Student: The target is a DNA alkylation repair enzyme from an Acidobacteriota bacterium, possibly just one domain of it.

Target: MVAERRLGASVPDMRKIAKELGRDHKLALELWKKGIPEARILAAMIDEPEKLTEKQMEDWVKDINSWDICDQVCANLFEKNAFAWKKILDWSEREEEFVKRTAFALIACLAWHDKEAEDEKFIKLFPVIRRGAADERNFVKKAVNINLTQPKDTSAEKFKNLRSTNACRLF

Starting minibinder: MSRVRKVMLSFLAYMLGPGFFADADDDDDDDEELEAFFNEALAQDDEDFMEEMEEEMEELEEQ

The predicted pose of the binder on its target:
Amino acid sequence: MVAERRLGASVPDMRKIAKELGRDHKLALELWKKGIPEARILAAMIDEPEKLTEKQMEDWVKDINSWDICDQVCANLFEKNAFAWKKILDWSEREEEFVKRTAFALIACLAWHDKEAEDEKFIKLFPVIRRGAADERNFVKKAVNINLTQPKDTSAEKFKNLRSTNACRLF
Amino acid sequence: MSRVRKVMLSFLAYMLGPGFFADADDDDDDDEELEAFFNEALAQDDEDFMEEMEEEMEELEEQ
Repeated sequence: MVAERRLGASVPDMRKIAKELGRDHKLALELWKKGIPEARILAAMIDEPEKLTEKQMEDWVKDINSWDICDQVCANLFEKNAFAWKKILDWSEREEEFVKRTAFALIACLAWHDKEAEDEKFIKLFPVIRRGAADERNFVKKAVNINLTQPKDTSAEKFKNLRSTNACRLF
Repeated sequence: MSRVRKVMLSFLAYMLGPGFFADADDDDDDDEELEAFFNEALAQDDEDFMEEMEEEMEELEEQ
């Protein structure tokens, strides 16, 4: 069986649908169960953040398997729930690639949107961010331009190929 | 936006990559500003920028 995106909807399209549906926690749970990327993004848009439990957050973050679902769920749902700060600490140390990405996406969402949080809360996350930067699997830009473990003498030759494959030069 | 948040978001732009919040079309001007911030940070030279951001983080941690 071939798995395909069944709705073919863009994020702006899904946002329009979410506006029409309004907030509905039960419907969000049903949409997430569909397993379709668009349905999961829509679920995050219509869920009720105050009804979100730690169990639901854990169940959903384990289901995430793409950057767009991860980023949308953080921006539309997880950042608005009181457990967000606790989950950042837990998820940033997890081995699952997208669970770890969700932690850092969540930090970015809070840093931009949570105008009331004190800077001290973010300063305490700097060690977390440093540790996450060593995990190249989730950070495409970093992997193309930086290899923190390469010796000076050999890294210049290896980076020559990475530089020459820059998308602008190939296209 | 505070210096702490600017440093944090600049560093995260490299970790999360281009297209974070690429859905900021006409719904929220704040999210359009975030996308622009990320794109500007990603336009920097990666090695020099990352070294600068690590220095900034160390300074802020000492405060």

All structures here, and the effect of every swap, come from computational prediction rather than measurement.

What happens with R5N and D25E in the binder?

Tutor: Predicted affinity is much lower, and no reliable pose emerges. The binder's Arg5 forms a salt bridge with target Asp119 and hydrogen bonds to the backbone of Ala111, Asp114 and Ala117, whereas Asp25 has no stable partner. Shorter, neutral asparagine probably cannot replace that anchor, though the swaps are not separated. The start remains the parent sequence.

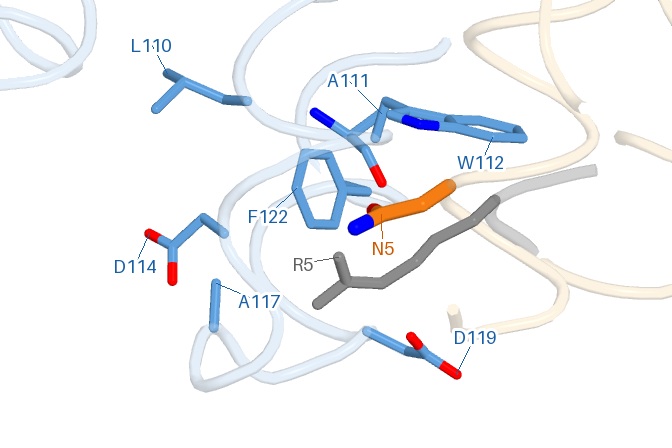
R5N near target Ala111, Asp114, Ala117 and Asp119, with the old side chain gray, the new one orange and target residues blue. Here and below, any dashes link polar atoms that lie close in one sampled model; the text goes by what most predictions agree on, which may be fewer bonds.

Student: What about M8F with M15L?

Tutor: These are predicted to weaken binding greatly, again leaving the pose uncertain. In the binder's first helix, Met8 lies against target Ile107, Phe122, Leu125 and Phe126, and Met15 against Phe104, Gly132, Ala133 and Phe139. Flexible methionine may fit where a rigid ring or branched chain cannot.

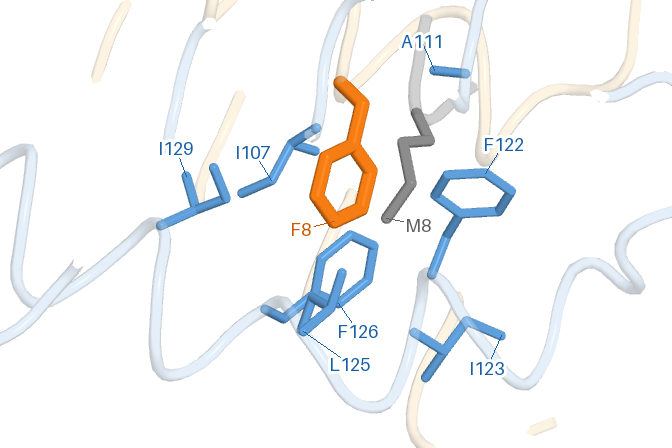
M8F among target Ile107, Phe122, Leu125 and Phe126.

Student: And L16N?

Tutor: It is computed to be unfavorable. Leu16 rests on target Arg101, Phe104 and Ala105, and its backbone hydrogen bonds to Arg101. Asparagine only grazes the target, and the binder moves, suggesting that this spot needs a nonpolar side chain.

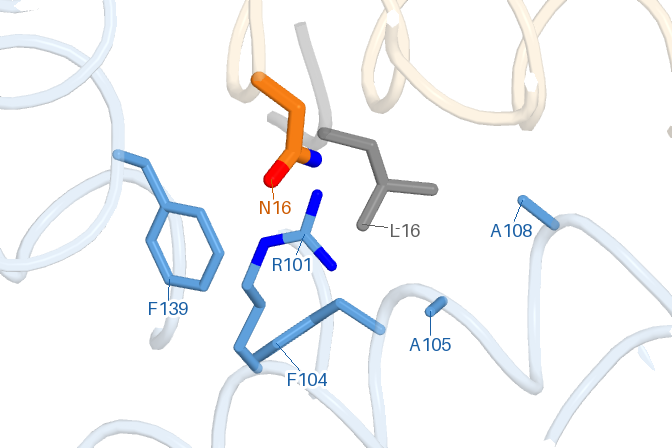
L16N beside target Arg101, Phe104 and Ala105.

Student: How do M8Y and D30A fare?

Tutor: Predicted affinity falls sharply. Tyr8 keeps target Phe122 and Phe126 but trades Ile107 and Leu125 for Ile123 and Ile129, while Ala30 loses the aspartate's hydrogen bonds to target Trp112. Either could be responsible, although both designs with a ring at position 8 do badly.

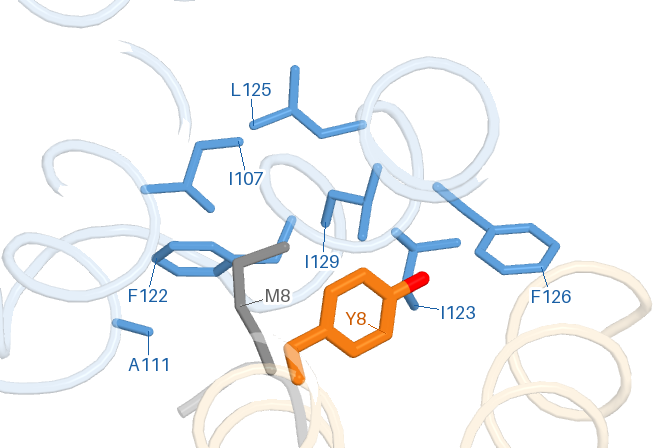
M8Y near target Phe122, Ile123, Phe126 and Ile129.

Student: What do L9M and D27E do?

Tutor: Predicted affinity is about the same, so neither is kept. Met9 covers target Ala108, Ala111 and Trp112 just as leucine does, so the patch seems to accept either nonpolar chain. Binder loop position 27 has no lasting contact before or after.

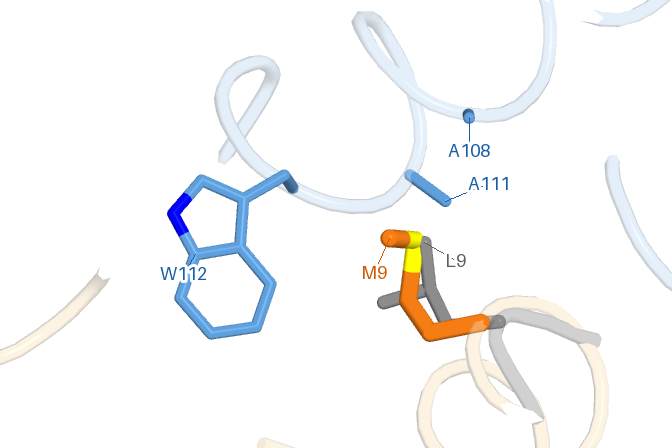
L9M against target Ala108, Ala111 and Trp112.

Student: And P18F, in the binder's second helix?

Tutor: It is predicted to strengthen binding, and this design becomes the parent sequence. Pro18 has no steady contact and Phe18 merely brushes target Phe159, so direct contact explains little. Removing proline may let the helix settle differently: binder Phe21 leaves target Cys109 and gains Ala108 and Trp112, and binder Ala24 also reaches Trp112.

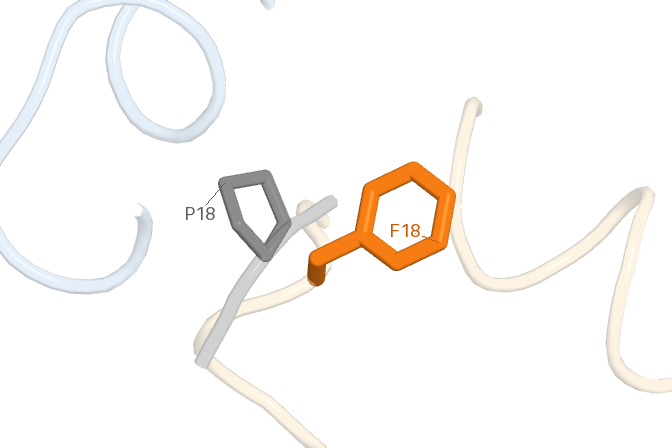
P18F, with no target residue near enough to be drawn.

Student: What comes of A24L?

Tutor: It is computed to be roughly neutral and is not adopted. The larger leucine reaches target Asp71, Gln72 and Ala75, but position 24 and binder Asp31 both lose Trp112. The gains and losses may cancel.

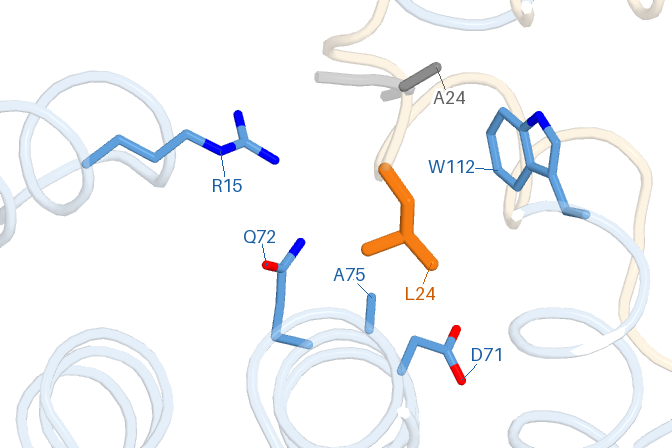
A24L near target Asp71, Gln72, Ala75 and Trp112.

Student: How about D45E with E61V?

Tutor: The pair is computed to be strongly unfavorable. Val61, in the binder's fourth helix, still touches target Phe126 but cannot form glutamate's salt bridge to Arg130. Position 45 gives up only a faint contact with target Lys152. The lost bridge is a plausible cause, though binder Glu58 picks up Arg130 in the shifted pose.

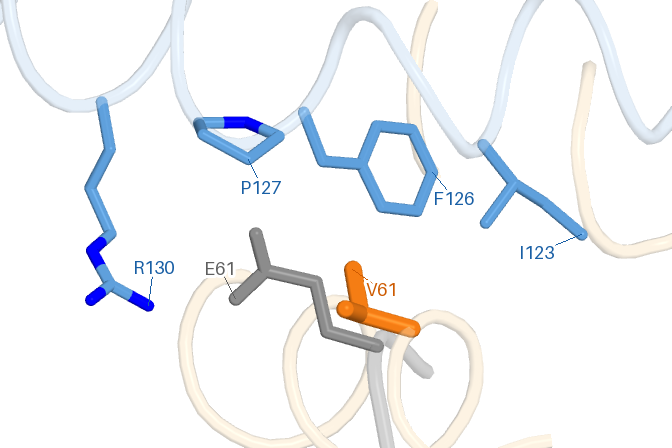
E61V beside target Phe126 and Arg130.

Student: And F38R with E47S?

Tutor: Predicted affinity is far lower. Neither original residue has a stable target contact, and Arg38 only skims target Leu162, so local contacts do not explain this. The swaps might disturb the binder's own helices; it shifts, and its Ala24 and Asp31 lose interactions with target Trp112.

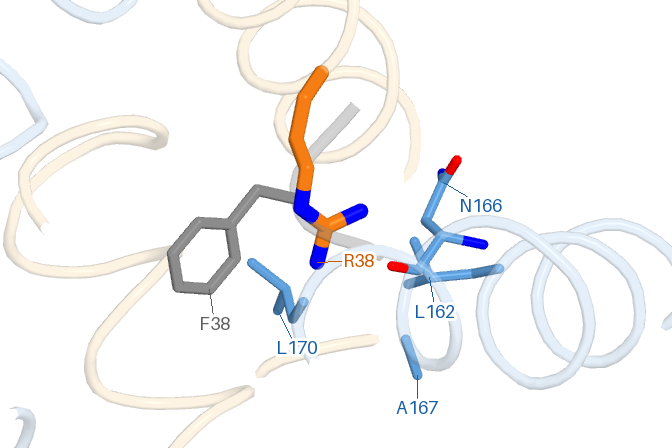
F38R near target Leu162, Asn166 and Leu170.

Student: What follows from F21N and N39L?

Tutor: They are predicted to weaken binding. Phe21 lies on target Ala108 and Trp112, whereas Asn21 leaves both for Arg169. Leu39 makes firmer contact with target Phe159 than asparagine does, but that may not repay the loss of aromatic packing.

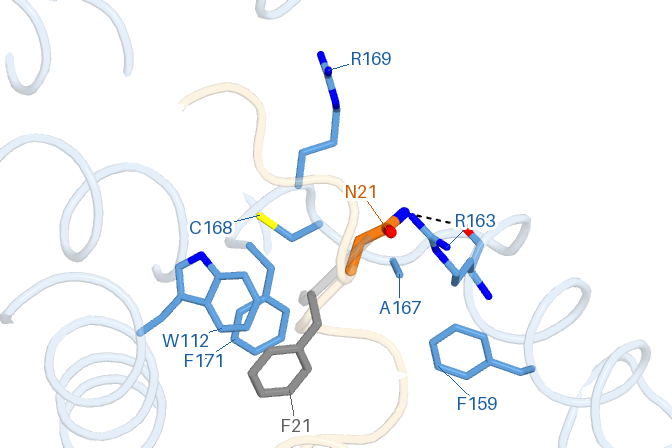
F21N near target Trp112, Phe159 and Arg169.

Student: What if G19E accompanies A24L?

Tutor: Predicted affinity is higher, and both enter the parent sequence. Leu24 now touches target Asp71 and Ala75 while retaining Trp112. Gly19 grazes target Arg163, and Glu19 is similarly light on Ala143 and Leu162. Since A24L alone is neutral, G19E appears to matter, by itself or in combination, perhaps because glutamate supports a helix better than glycine.

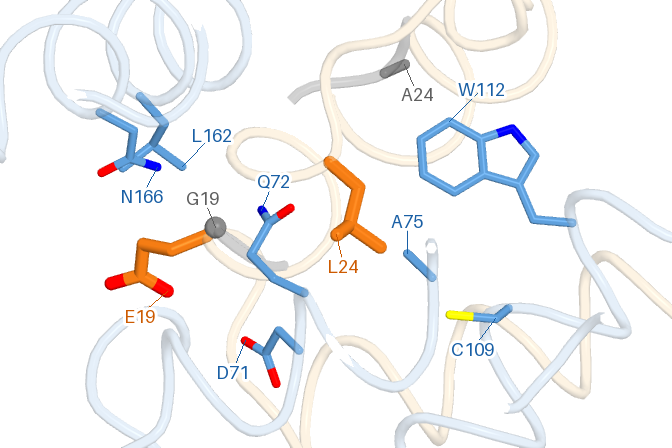
A24L and G19E, with target Asp71, Ala75, Trp112 and Leu162.

Student: Then what does E19L do?

Tutor: It is computed to be very unfavorable. Leu19 has no stable contact, the binder shifts, and its Leu24 loses target Asp71. Leucine also suits helices, so helix preference cannot be the whole story. This fairly exposed position may favor a charged side chain.

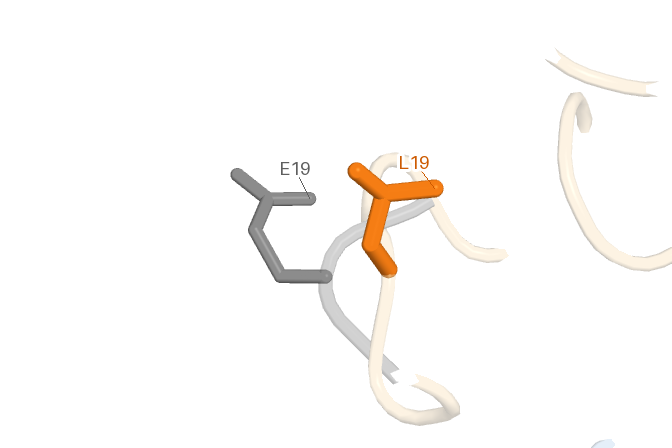
E19L, with no target residue within drawing range.

Student: And E35A with L42I, in the binder's third helix?

Tutor: Together they are predicted to strengthen binding, giving a new parent sequence. Ala35 gives up glutamate's salt bridge to target Arg163 and sits against Lys158 and Phe159. Position 42 moves from those same residues to Ile146, Asn161 and Leu162. The helix may nest better this way, but neither swap can take sole credit.

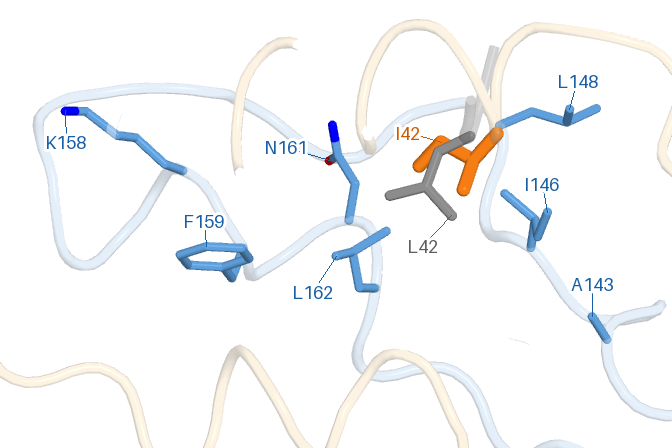
L42I among target Ile146, Phe159, Asn161 and Leu162.

Student: What about I42E?

Tutor: Predicted affinity is lower. Glutamate abandons target Ile146, Asn161 and Leu162 and hardly reaches Arg163. A charge probably suits this largely nonpolar patch poorly, so Ile42 stays.

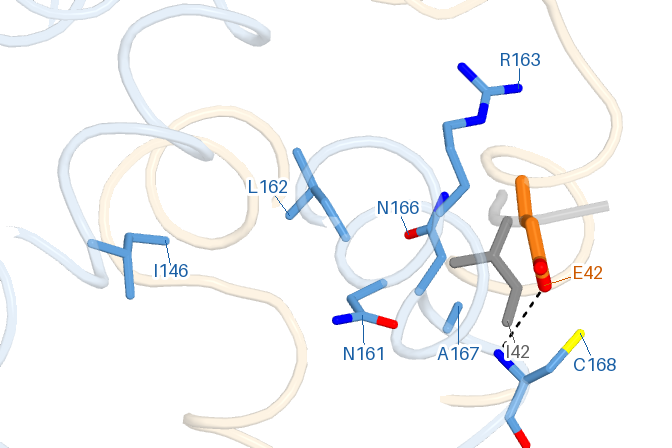
I42E near target Ile146, Leu162 and Arg163.

Student: How do L12M and A22S turn out?

Tutor: They are predicted to weaken binding substantially. Met12 keeps leucine's target partners, Phe104, Ile107, Ala108 and Ile129, but neighboring binder residues lose contacts. Ser22 loses alanine's packing on target Phe159 and Arg163, along with a backbone hydrogen bond to Arg163. The trouble could start at either site.

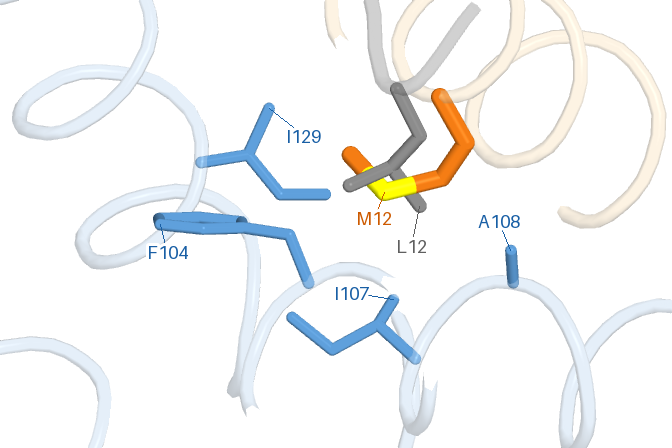
L12M against target Phe104, Ile107, Ala108 and Ile129.

Student: And M8I with D31E?

Tutor: Predicted affinity is essentially unchanged, and the parent sequence stands. Ile8 retains target Phe122, Phe126 and Ile129 but loses Ile107 and Leu125. Glu31 keeps target Phe159 and exchanges Trp112 for a hydrogen bond to Ser155. Position 8 seems to tolerate another aliphatic chain, at least in this pairing.

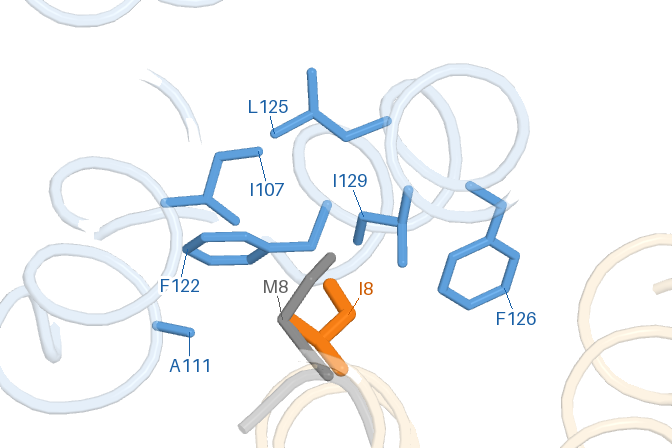
M8I beside target Phe122, Phe126 and Ile129.

Student: What do F11I and F38W give?

Tutor: This design is computed to be unfavorable. Ile11 touches target Ile129 as phenylalanine does, but Trp38 loses the contact with target Leu162 that Phe38 has by now acquired. The bigger ring may not fit, or the smaller Ile11 may cover less surface.

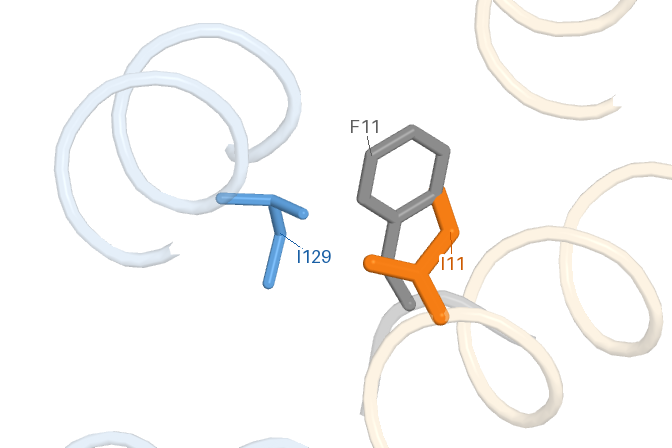
F11I next to target Ile129.

Student: And F21L with L24H?

Tutor: Predicted affinity drops steeply. Leu21 keeps target Trp112 but loses Ala108 and Phe159. His24 keeps Ala75 and gains His113, while losing Asp71, Gln72 and Trp112. Both swaps thin the packing of the binder's second helix, which likely accounts for the result.

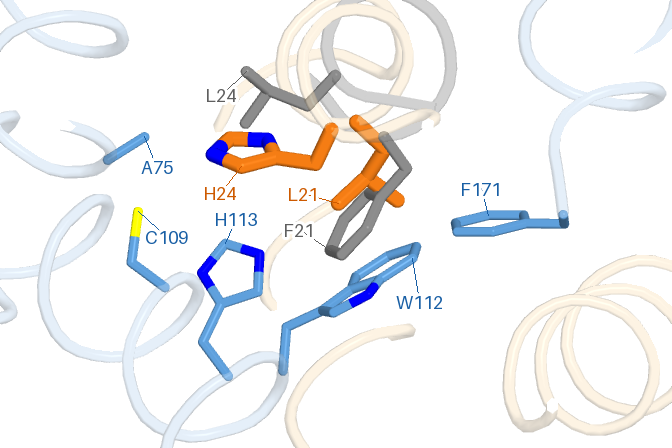
L24H and F21L near target Ala75, Trp112 and His113.

Student: Which design is best overall?

Tutor: The one carrying P18F, G19E, A24L, E35A and L42I. Its predicted affinity is much higher than the start's, and its interface is modelled with confidence.

Final sequence: MSRVRKVMLSFLAYMLGFEFFADLDDDDDDDEELAAFFNEAIAQDDEDFMEEMEEEMEELEEQ

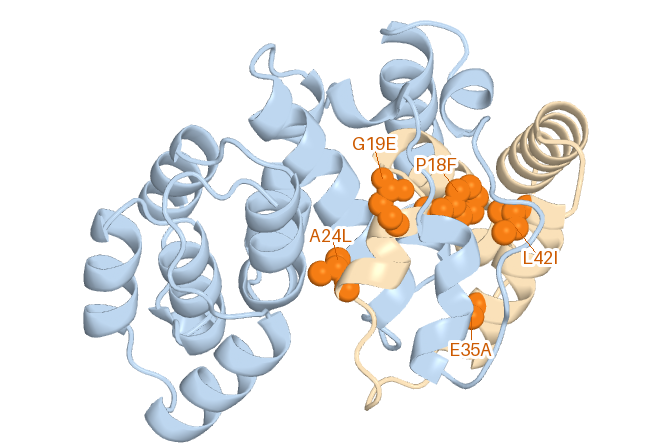
The final complex, with the target pale blue, the binder pale orange and side chains changed from the start as orange spheres.

Student: So what does this target want from a binder?

Tutor: The predictions favor a nonpolar first-helix face, with binder Met8, Leu9, Phe11, Leu12, Met15 and Leu16 covering the target surface around Phe104, Ala108, Phe122 and Ile129. Binder Arg5 pairs with target Asp119, and binder Glu61 with target Arg130.

In the second helix, they favor phenylalanine over proline at 18 and glutamate at 19, which in the final model forms a salt bridge with target Arg169. Binder Phe21 and Leu24 cover target Trp112, and Ala22 fits against Phe159. In the third helix, small Ala35 and nonpolar Phe38 and Ile42 meet the target's Lys158 to Leu162 stretch.

The clearest things to avoid, from single swaps, are asparagine at 16, leucine at 19 and glutamate at 42. With less certainty, because the swaps come in pairs, the predictions also disfavor rings at 8, replacing Phe21 or Phe38, and removing the charges at 5 and 61.